A valine on a strand of the target, a putative restriction endonuclease domain-containing protein from Myxococcota, offers both its side chain and its backbone to a 66-residue helical minibinder. Structures and effects on binding are all computational calls, drawn from how a model judges each interface, and nothing is measured.

Target: MVAKGSTNARAATRLVATLGGPFALGTSGLSGWVILVQPQLRFGTNLLTPDLAAWRRERLPKVPDVGVIRVAPDWTCDVLSNTTRALDHERKVPVYAREGVRHVWLIDYGARRLEGLRLHGARYVSAGAWENDAIVKAEPFDETEIDLSVLWAR

Starting binder: DEERKEEIKEIALIALNELLARSNGKKITKKQIKAIIEKFKDIYDLDDKETKLMEKLVLELYKKVQ

The predicted pose of the binder on its target:
């Protein structure tokens, strides 16, 4: 974690707030999902910490109190704010693909861009990209509109 | 700062969501609360005043969902 309390954390927070209301109350369009902030994921010898990760609830019925999660997420999101974070993400991608993470979002804060990737076979293909103040419906959360301008707010 | 207070409310809600997910339907323990407060203090670089506000809001929201 190079820049705590940074642009990455703020954008990730705004994204979670936009994707749904209180997940504990189950009142949003994200019903049936568990979303965690910076969960530690362990896959063999790989330890990964995406900015956000989500699971369909039936795939993660119990979240460990402490320690790592060994169940591959259905979705991850990383905020790429500099070259170091971009390189870290490139290292994660092969692991995500091998573990079957179906959906990966990339947020390029500098470019004000969201890209959604979908796993197809052994590699990711673009499922869409949006910029600036676009209103977005992106899989796997395409039942919910995302106002991208919220992510770039100070 | 009203804008910062709103941000802390959003953080508190996300922290509560994670607490409830980790409780697995059981009563939240003091240990679980402390761990989540420390995690989110670290992630969002909260000072002591902001951390106390976040903790207060988490507890208030928790009472509402019981």
């Amino acid at each position: 974690m190079v820049a705590k309390g940074s642009t990455n954390a703020r954008a990730a927070t705004r994204l979670v707030a936009t994707l749904g209301g209180p997940f504990a109350l189950g009142t949003s369009g994200l019903s049936g999902w568990v979303i965690l902030v910076q969960p530690q994921l362990r896959f063999g010898t790989n330890l990964l910490t995406p900015d956000l990760a989500a699971w369909r609830r039936e795939r993660l019925p119990k979240v460990p109190d402490v320690g790592v999660i060994r169940v591959a997420p259905d979705w991850t999101c990383d905020v790429l704010s500099n070259t170091t974070r971009a390189l870290d993400h490139e290292r994660k991608v092969p692991v995500y693909a091998r573990e079957g993470v179906r959906h990966v979002w990339l947020i390029d804060y500098g470019a004000r861009r969201l890209e959604g990737l979908r796993l197809h076979g052994a590699r990711y293909v673009s499922a869409g990209a949006w910029e600036n103040d676009a209103i977005v419906k992106a899989e796997p959360f395409d039942e919910t509109e995302i106002d991208l301008s919220v992510l770039w707010a100070r | 700062d009203e804008e910062r207070k709103e941000e802390i409310k959003e953080i508190a809600l996300i922290a509560l969501n994670e607490l409830l997910a980790r409780s697995n339907g059981k009563k939240i323990t003091k240990k679980q609360i402390k761990a989540i407060i420390e995690k989110f203090k670290d992630i969002y670089d909260l000072d002591d005043k902001e951390t106390k506000l976040m903790e207060k809001l988490v507890l208030e929201l928790y009472k509402k969902v019981q």

That valine is target Val37. It accepts contacts from binder helices 1 and 2, which also reach a target helix around Thr13 and a loop spanning Lys62 to Asp65. Each design carries swaps made in the reference, the best binder so far, and is compared with it.

## Design 1

Under p.Glu18Lys/p.Tyr44Asp, predicted affinity moves sharply downward. No reliable complex emerges. In the reference, binder Glu18 lies against target Leu36 and hydrogen-bonds to the Val37 backbone, while binder Tyr44 covers target Ala9 and bonds to Thr13. Reversing one charge and replacing a ring with a short acid could disrupt either site.

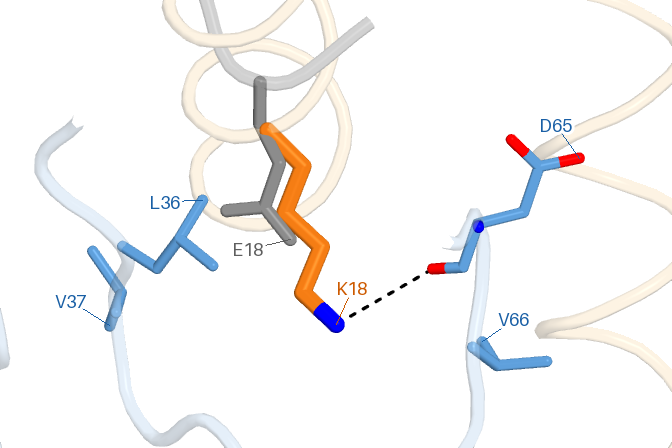
Swap p.Glu18Lys near target Leu36 and Val37, with the old side chain gray, the new one orange and target residues blue. The close-ups each come from a single predicted structure, whose polar contacts are dashed; the description keeps to bonds found in a majority of the models.

## Design 2

For p.Asn17Val/p.Asp45Gly, predicted binding is steady. Binder Asn17 only grazes target Ala24 and Ile35, whereas valine meets Leu25. Gly45 gives up a faint touch on target Lys4 and Gly5. These small changes may be unimportant or may cancel, and neither swap is kept.

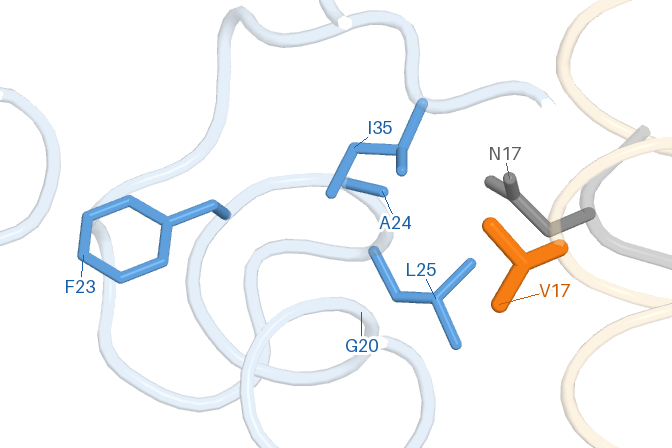
Swap p.Asn17Val near target Ala24, Leu25 and Ile35.

## Design 3

The computed effect of p.Glu10Tyr/p.Glu18Gln on binding is strongly negative. Binder Tyr10 keeps target Ala17 but loses the glutamate's contact with Thr13 and salt bridge to Arg14. Gln18 preserves the strand contacts, while binder Gln32 loses its bond to target Asp65. Poor accommodation of the tyrosine is plausible, although the missing charge at 18 may also matter.

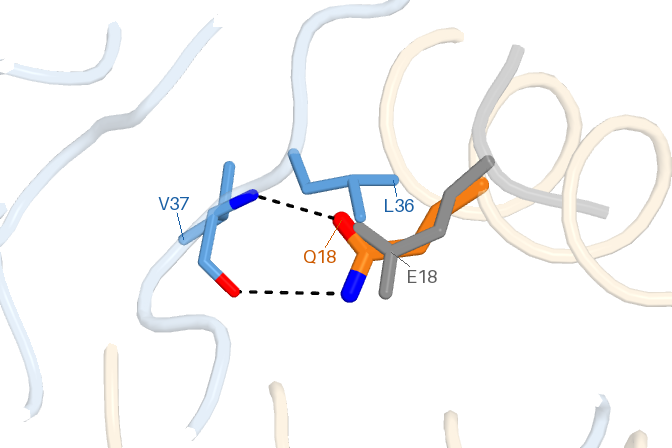
Swap p.Glu18Gln beside target Leu36 and Val37.

## Design 4

The prediction for p.Arg22Thr/p.Lys39Leu on the target is a probable severe impairment. The model cannot place this binder with confidence. Threonine is probably too short to replace binder Arg22, which rests on target Val63 and bonds to the Pro64 backbone. Leucine cannot supply the hydrogen bond from binder Lys39 to the target Val37 backbone.

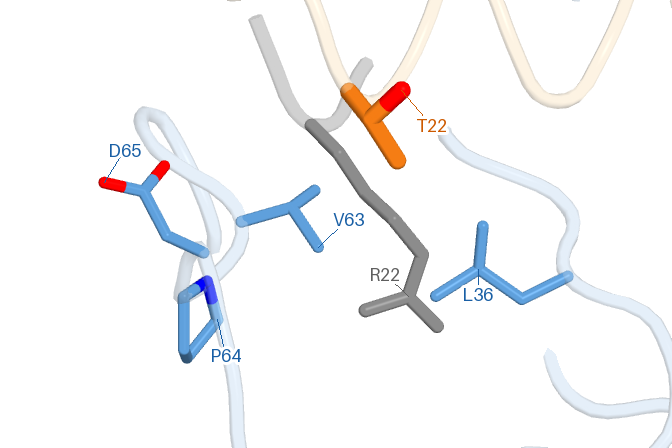
Swap p.Arg22Thr near target Val63, Pro64 and Asp65.

## Design 5

Carrying p.Leu13Phe/p.Ile43Ala, the binder is expected to attach much less firmly. Binder Phe13 and Asn17 both gain contact with target Leu25. However, Ala43 scarcely reaches target Val37 and Gln38, which isoleucine covers, and binder Tyr44 loses its bond to target Thr13. The losses on helix 2 appear to outweigh the new packing.

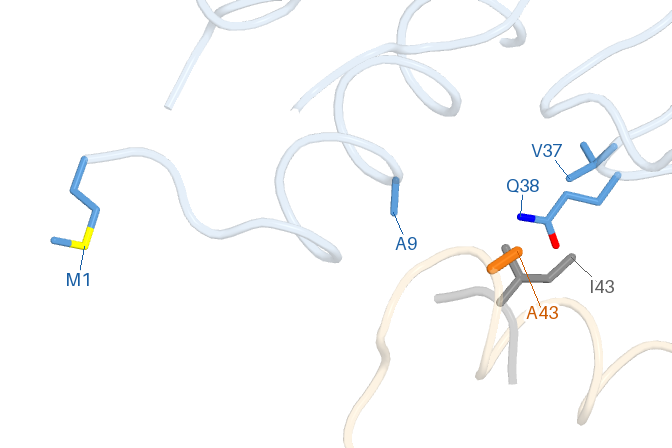
Swap p.Ile43Ala near target Ala9, Val37 and Gln38.

## Design 6

Under p.Asn24His/p.Tyr44Phe, modelled affinity falls steeply. Binder His24 retains the asparagine's contact with target Lys62 and bond to the Val63 backbone. Phe44, lacking a hydroxyl, loses the bond to target Thr13 and the contact with Ala9, and binder Glu18 releases the target Val37 backbone. These lost bonds are the likelier cause, though His24 is not cleared.

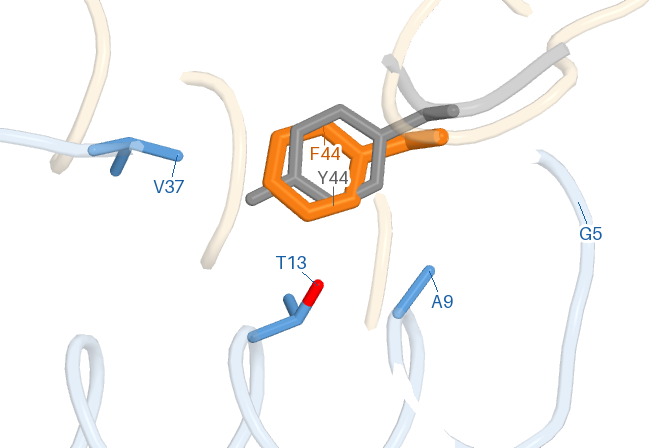
Swap p.Tyr44Phe near target Ala9 and Thr13.

## Design 7

For p.Asp42Glu/p.Asp45Glu, computed binding is essentially unchanged. Both acids grow by a methylene group. Binder position 42 loses its salt bridge to target Lys4, and position 45 now brushes Ser6 instead of Lys4 and Gly5. The salt bridge seems dispensable, as exposed ion pairs often are.

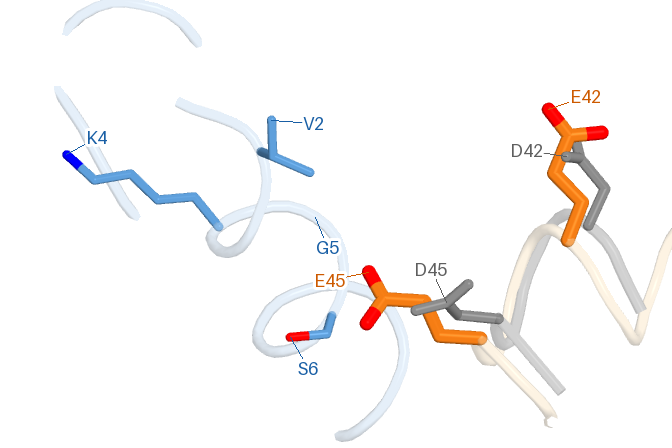
Swaps p.Asp42Glu/p.Asp45Glu near target Lys4, Gly5 and Ser6.

## Design 8

The predicted effect of p.Glu10Thr/p.Tyr44His on binding is positive. Binder His44 keeps the tyrosine's contacts with target Ala9 and Thr13, including the hydrogen bond, using a smaller polar ring. Thr10 gives up the salt bridge to target Arg14, while binder Glu7 and Asn17 gain contact with target Arg10 and Ala24, respectively. Smaller side chains may let the helices seat better. Both swaps enter the reference.

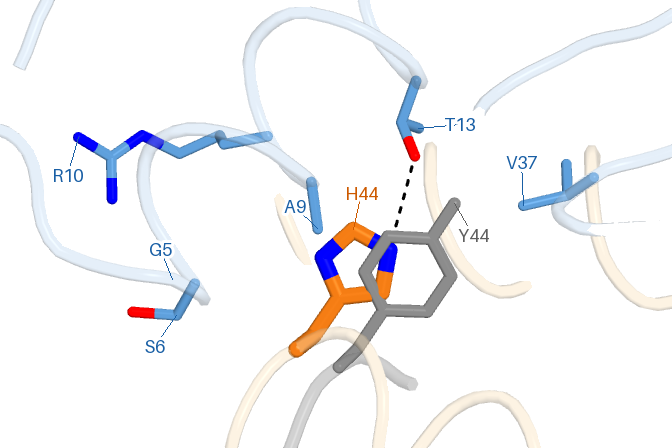
Swap p.Tyr44His near target Ala9, Arg10 and Thr13.

## Design 9

On this target, p.Ile14Val/p.Arg22Lys is a probable improvement in predicted binding. Binder Val14 adds target Ala17 to its contacts with Thr13 and Val16, suggesting a snugger fit. Lys22 lies along target Val63 and Asp65, bonding to the Asp65 backbone where arginine uses that of Pro64. Either swap could be responsible, and both are carried forward.

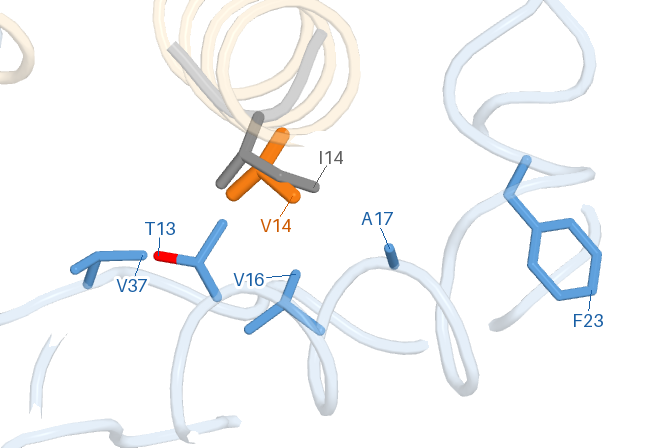
Swap p.Ile14Val among target Thr13, Val16 and Ala17.

## Design 10

Carrying p.Leu20Phe/p.Asp42Glu, the binder is predicted to attach about as firmly. In the reference, binder Leu20 and Asp42 only skim target Gly26 and Lys4, respectively. Neither replacement makes a lasting contact, consistent with both sitting at the rim. The reference stands.

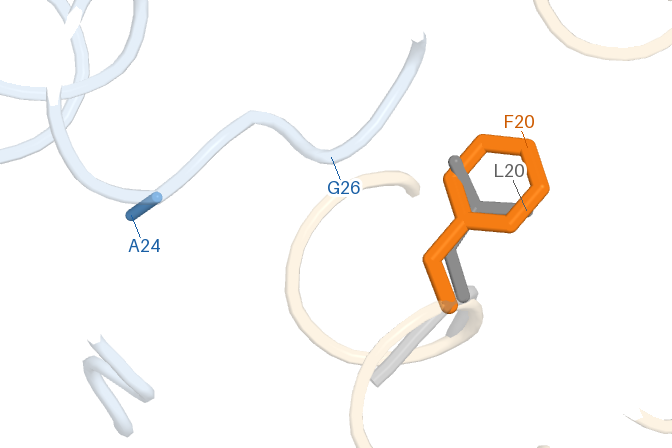
Swap p.Leu20Phe near target Ala24 and Gly26.

## Design 11

Under p.Leu13Trp/p.Val14Ile, expected affinity drops far below that of the reference. Binder Trp13 reaches target Pro22, where leucine has no stable partner, and restoring Ile14 forfeits target Ala17. The extra bulk may hold helix 1 away from the target helix. Both designs with an aromatic at 13 fare badly, but neither tests it alone.

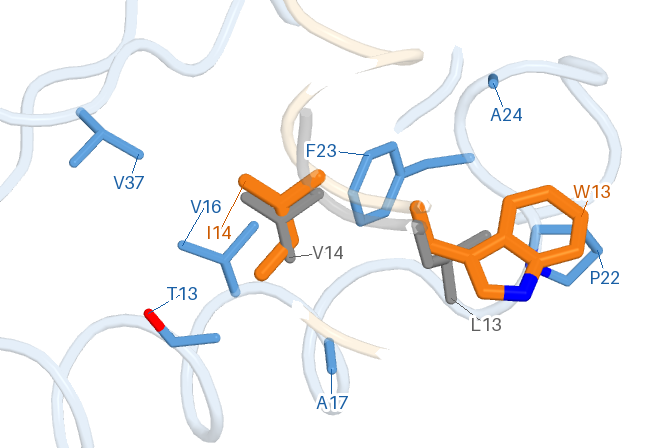
Swaps p.Leu13Trp/p.Val14Ile near target Thr13, Val16, Ala17 and Pro22.

## Design 12

For p.Ile11Glu/p.Asp45Lys, predicted binding is much lower. Binder Glu11, like isoleucine, hardly reaches target Thr13, while Lys45 brings a positive charge against target Lys4. The binder shifts, gaining some helix 1 packing, but its Glu7 leaves target Arg10 and its Glu18 leaves Leu36 and Val37. Charge repulsion or the loss of a hydrophobic side chain within the binder could drive the movement.

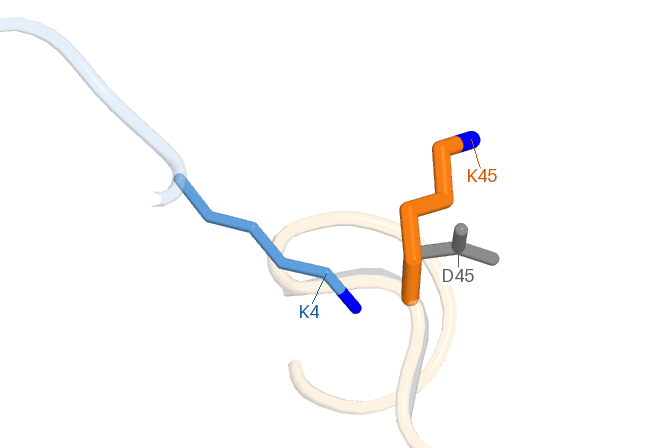
Swap p.Asp45Lys near target Lys4, with the old binder laid onto the new pose.

## Design 13

The modelled effect of p.Glu7Trp/p.Ile43Val on binding is negative. Binder Trp7 spreads over target Arg10, Thr13 and Arg14 but sacrifices the glutamate's salt bridge to Arg14, and binder Arg4 ends up near the like-charged target Arg10. Val43 loses contact with target Gln38 and a backbone bond to Gly5. Broader coverage apparently fails to offset these changes.

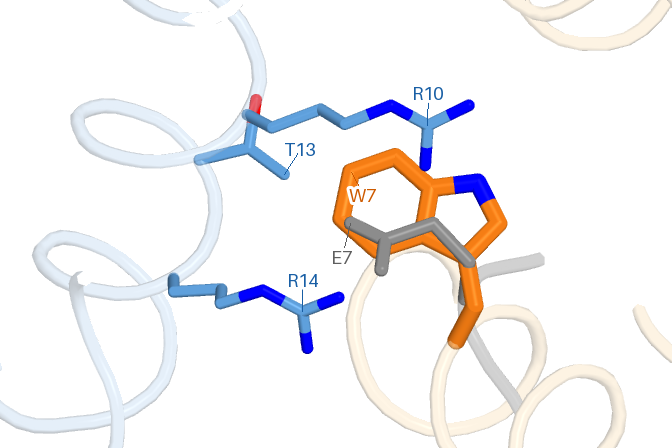
Swap p.Glu7Trp against target Arg10, Thr13 and Arg14.

## Design 14

For the target, the model rates p.Leu20Pro/p.Asn24Thr a probable impairment. Binder Thr24 loses the asparagine's hold on target Lys62 and the Val63 backbone. The pose moves, and binder Lys22 lets go of target Val63 and the Asp65 backbone. Proline, which lacks a backbone NH, may also distort the end of helix 1.

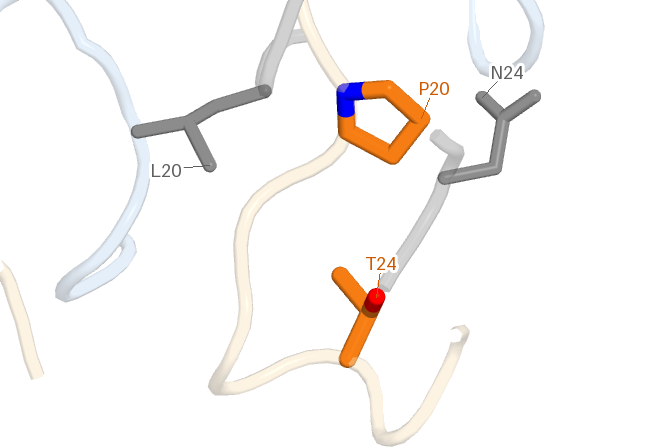
Swaps p.Leu20Pro/p.Asn24Thr, with the old binder laid onto the new pose and no target residue close enough to draw.

## Design 15

Carrying p.Leu20Ile/p.Asp42Glu, the binder is expected to attach with similar firmness. Neither new side chain engages the target consistently, again marking these positions as peripheral. Binder Gln32 loses its bond to target Asp65 at no evident cost. The swaps are not retained.

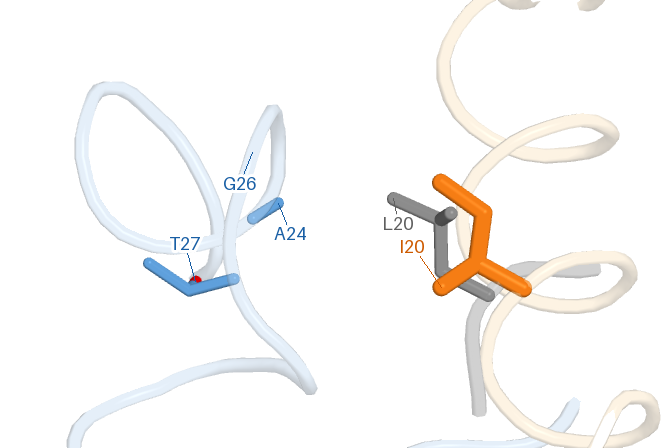
Swap p.Leu20Ile near target Ala24, Gly26 and Thr27.

## Design 16

Under p.Asn17Ile/p.Ala35Asn, predicted affinity moves upward. Binder Ile17 replaces a marginal polar contact with hydrophobic packing against target Gly20 and Leu25. Asn35 reaches target Asp65 and Val66, which alanine does not, and hydrogen-bonds to Asp65 as binder Gln32 releases it. Binder Leu13 also meets target Ala17. Valine at 17 reaches Leu25 without a net gain in design 2, so the longer isoleucine, Asn35 or both may matter. Both join the reference.

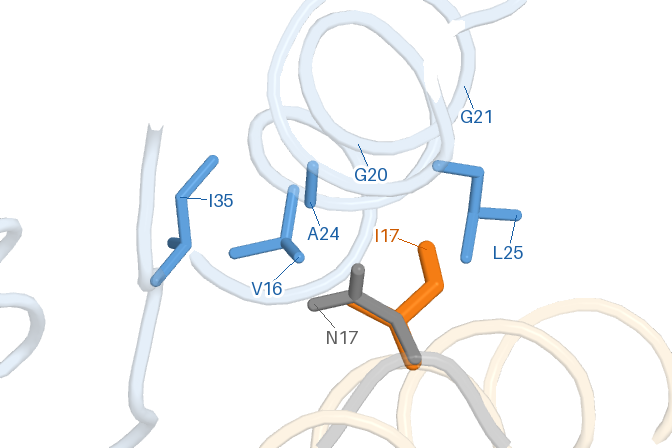
Swap p.Asn17Ile near target Gly20, Ala24 and Leu25.

## Design 17

For p.Ser23Ala/p.Asp47Ser, modelled binding holds steady. Binder position 23 stays clear of the target, and Ser47 removes a salt bridge to target Lys4. As in design 7, an individual ion pair with this lysine seems to contribute little. The reference is unchanged.

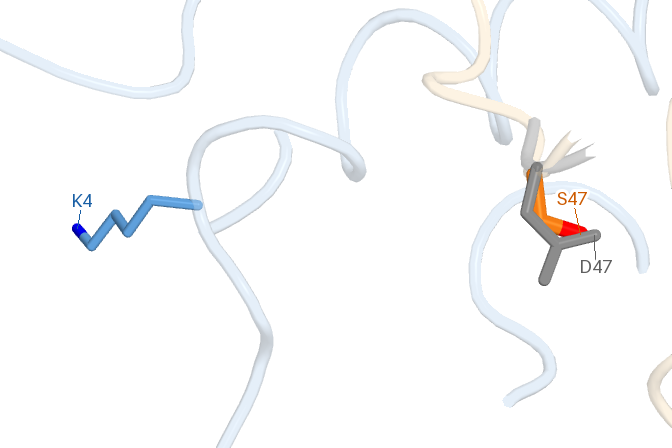
Swap p.Asp47Ser near target Lys4.

## Design 18

The predicted effect of p.Glu18Lys/p.Asn24His on binding is strongly negative. No dependable pose forms, leaving the reference's bonds to the target Val37 and Val63 backbones unaccounted for. Histidine preserves the Val63 bond in design 6, whereas both designs with binder Lys18 lack a pose. Lysine is thus the stronger suspect, perhaps because it cannot accept a hydrogen bond as glutamate can.

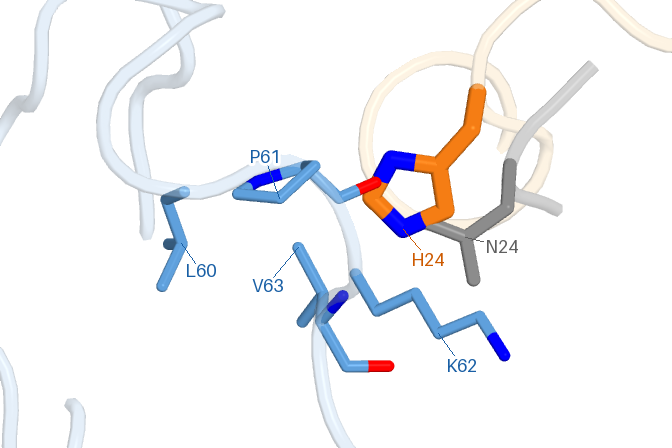
Swap p.Asn24His near target Lys62 and Val63.

## Design 19

On the target, p.Arg4Glu/p.Ile43Val is computed to be a probable wash. Binder Glu4 drops the arginine's contact with target Lys4, while Val43 keeps Gln38 and adds Val37. Valine seems tolerable here, which points toward Trp7 in design 13, although the references and accompanying swaps differ.

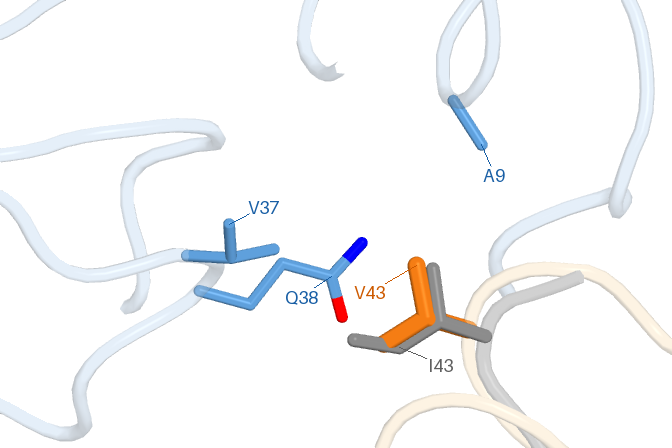
Swap p.Ile43Val beside target Val37 and Gln38.

## What the predictions favor

The best binder is design 16, which carries p.Glu10Thr/p.Ile14Val/p.Asn17Ile/p.Arg22Lys/p.Ala35Asn/p.Tyr44His. Its predicted binding is far better than that of the start, and its interface is modelled with confidence.

Final binder: DEERKEEIKTIALVALIELLAKSNGKKITKKQIKNIIEKFKDIHDLDDKETKLMEKLVLELYKKVQ

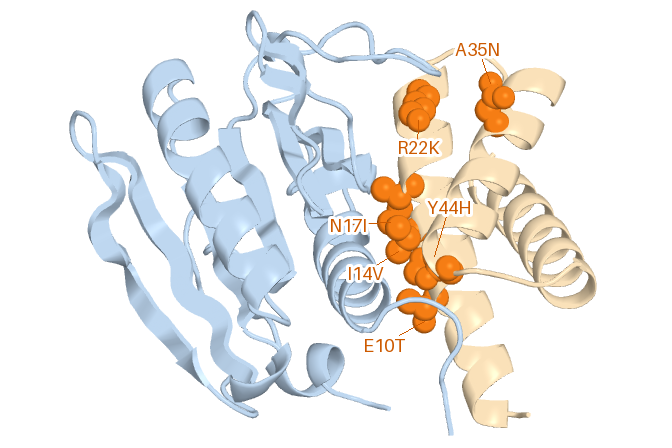
The final complex, with the target pale blue, the binder pale orange and side chains that differ from the start as orange spheres.

Along the target helix, the predictions favor compact side chains at binder positions 10 and 14, such as threonine and valine, and an aliphatic one at 17 facing target Leu25. Position 44 suits a ring that can hydrogen-bond to target Thr13. At the strand, binder Glu18 and Lys39 bond to the target Val37 backbone, with Phe40 and a branched hydrophobic residue at 43 covering Val37 and Gln38. The target loop from Lys62 to Val66 suits polar side chains that reach its backbone or Asp65, here binder Lys22, Asn24 and Asn35.

Because swaps come in pairs, individual preferences remain inferences. Binder positions 23, 42 and 47 appear tolerant, as does 20 toward phenylalanine and isoleucine. The predictions argue against large aromatics at 7, 10 and 13, lysine at 18 or 45, acid at 11, proline at 20, alanine at 43, and swaps that remove the hydrogen-bonding reach of positions 22, 24, 39 or 44.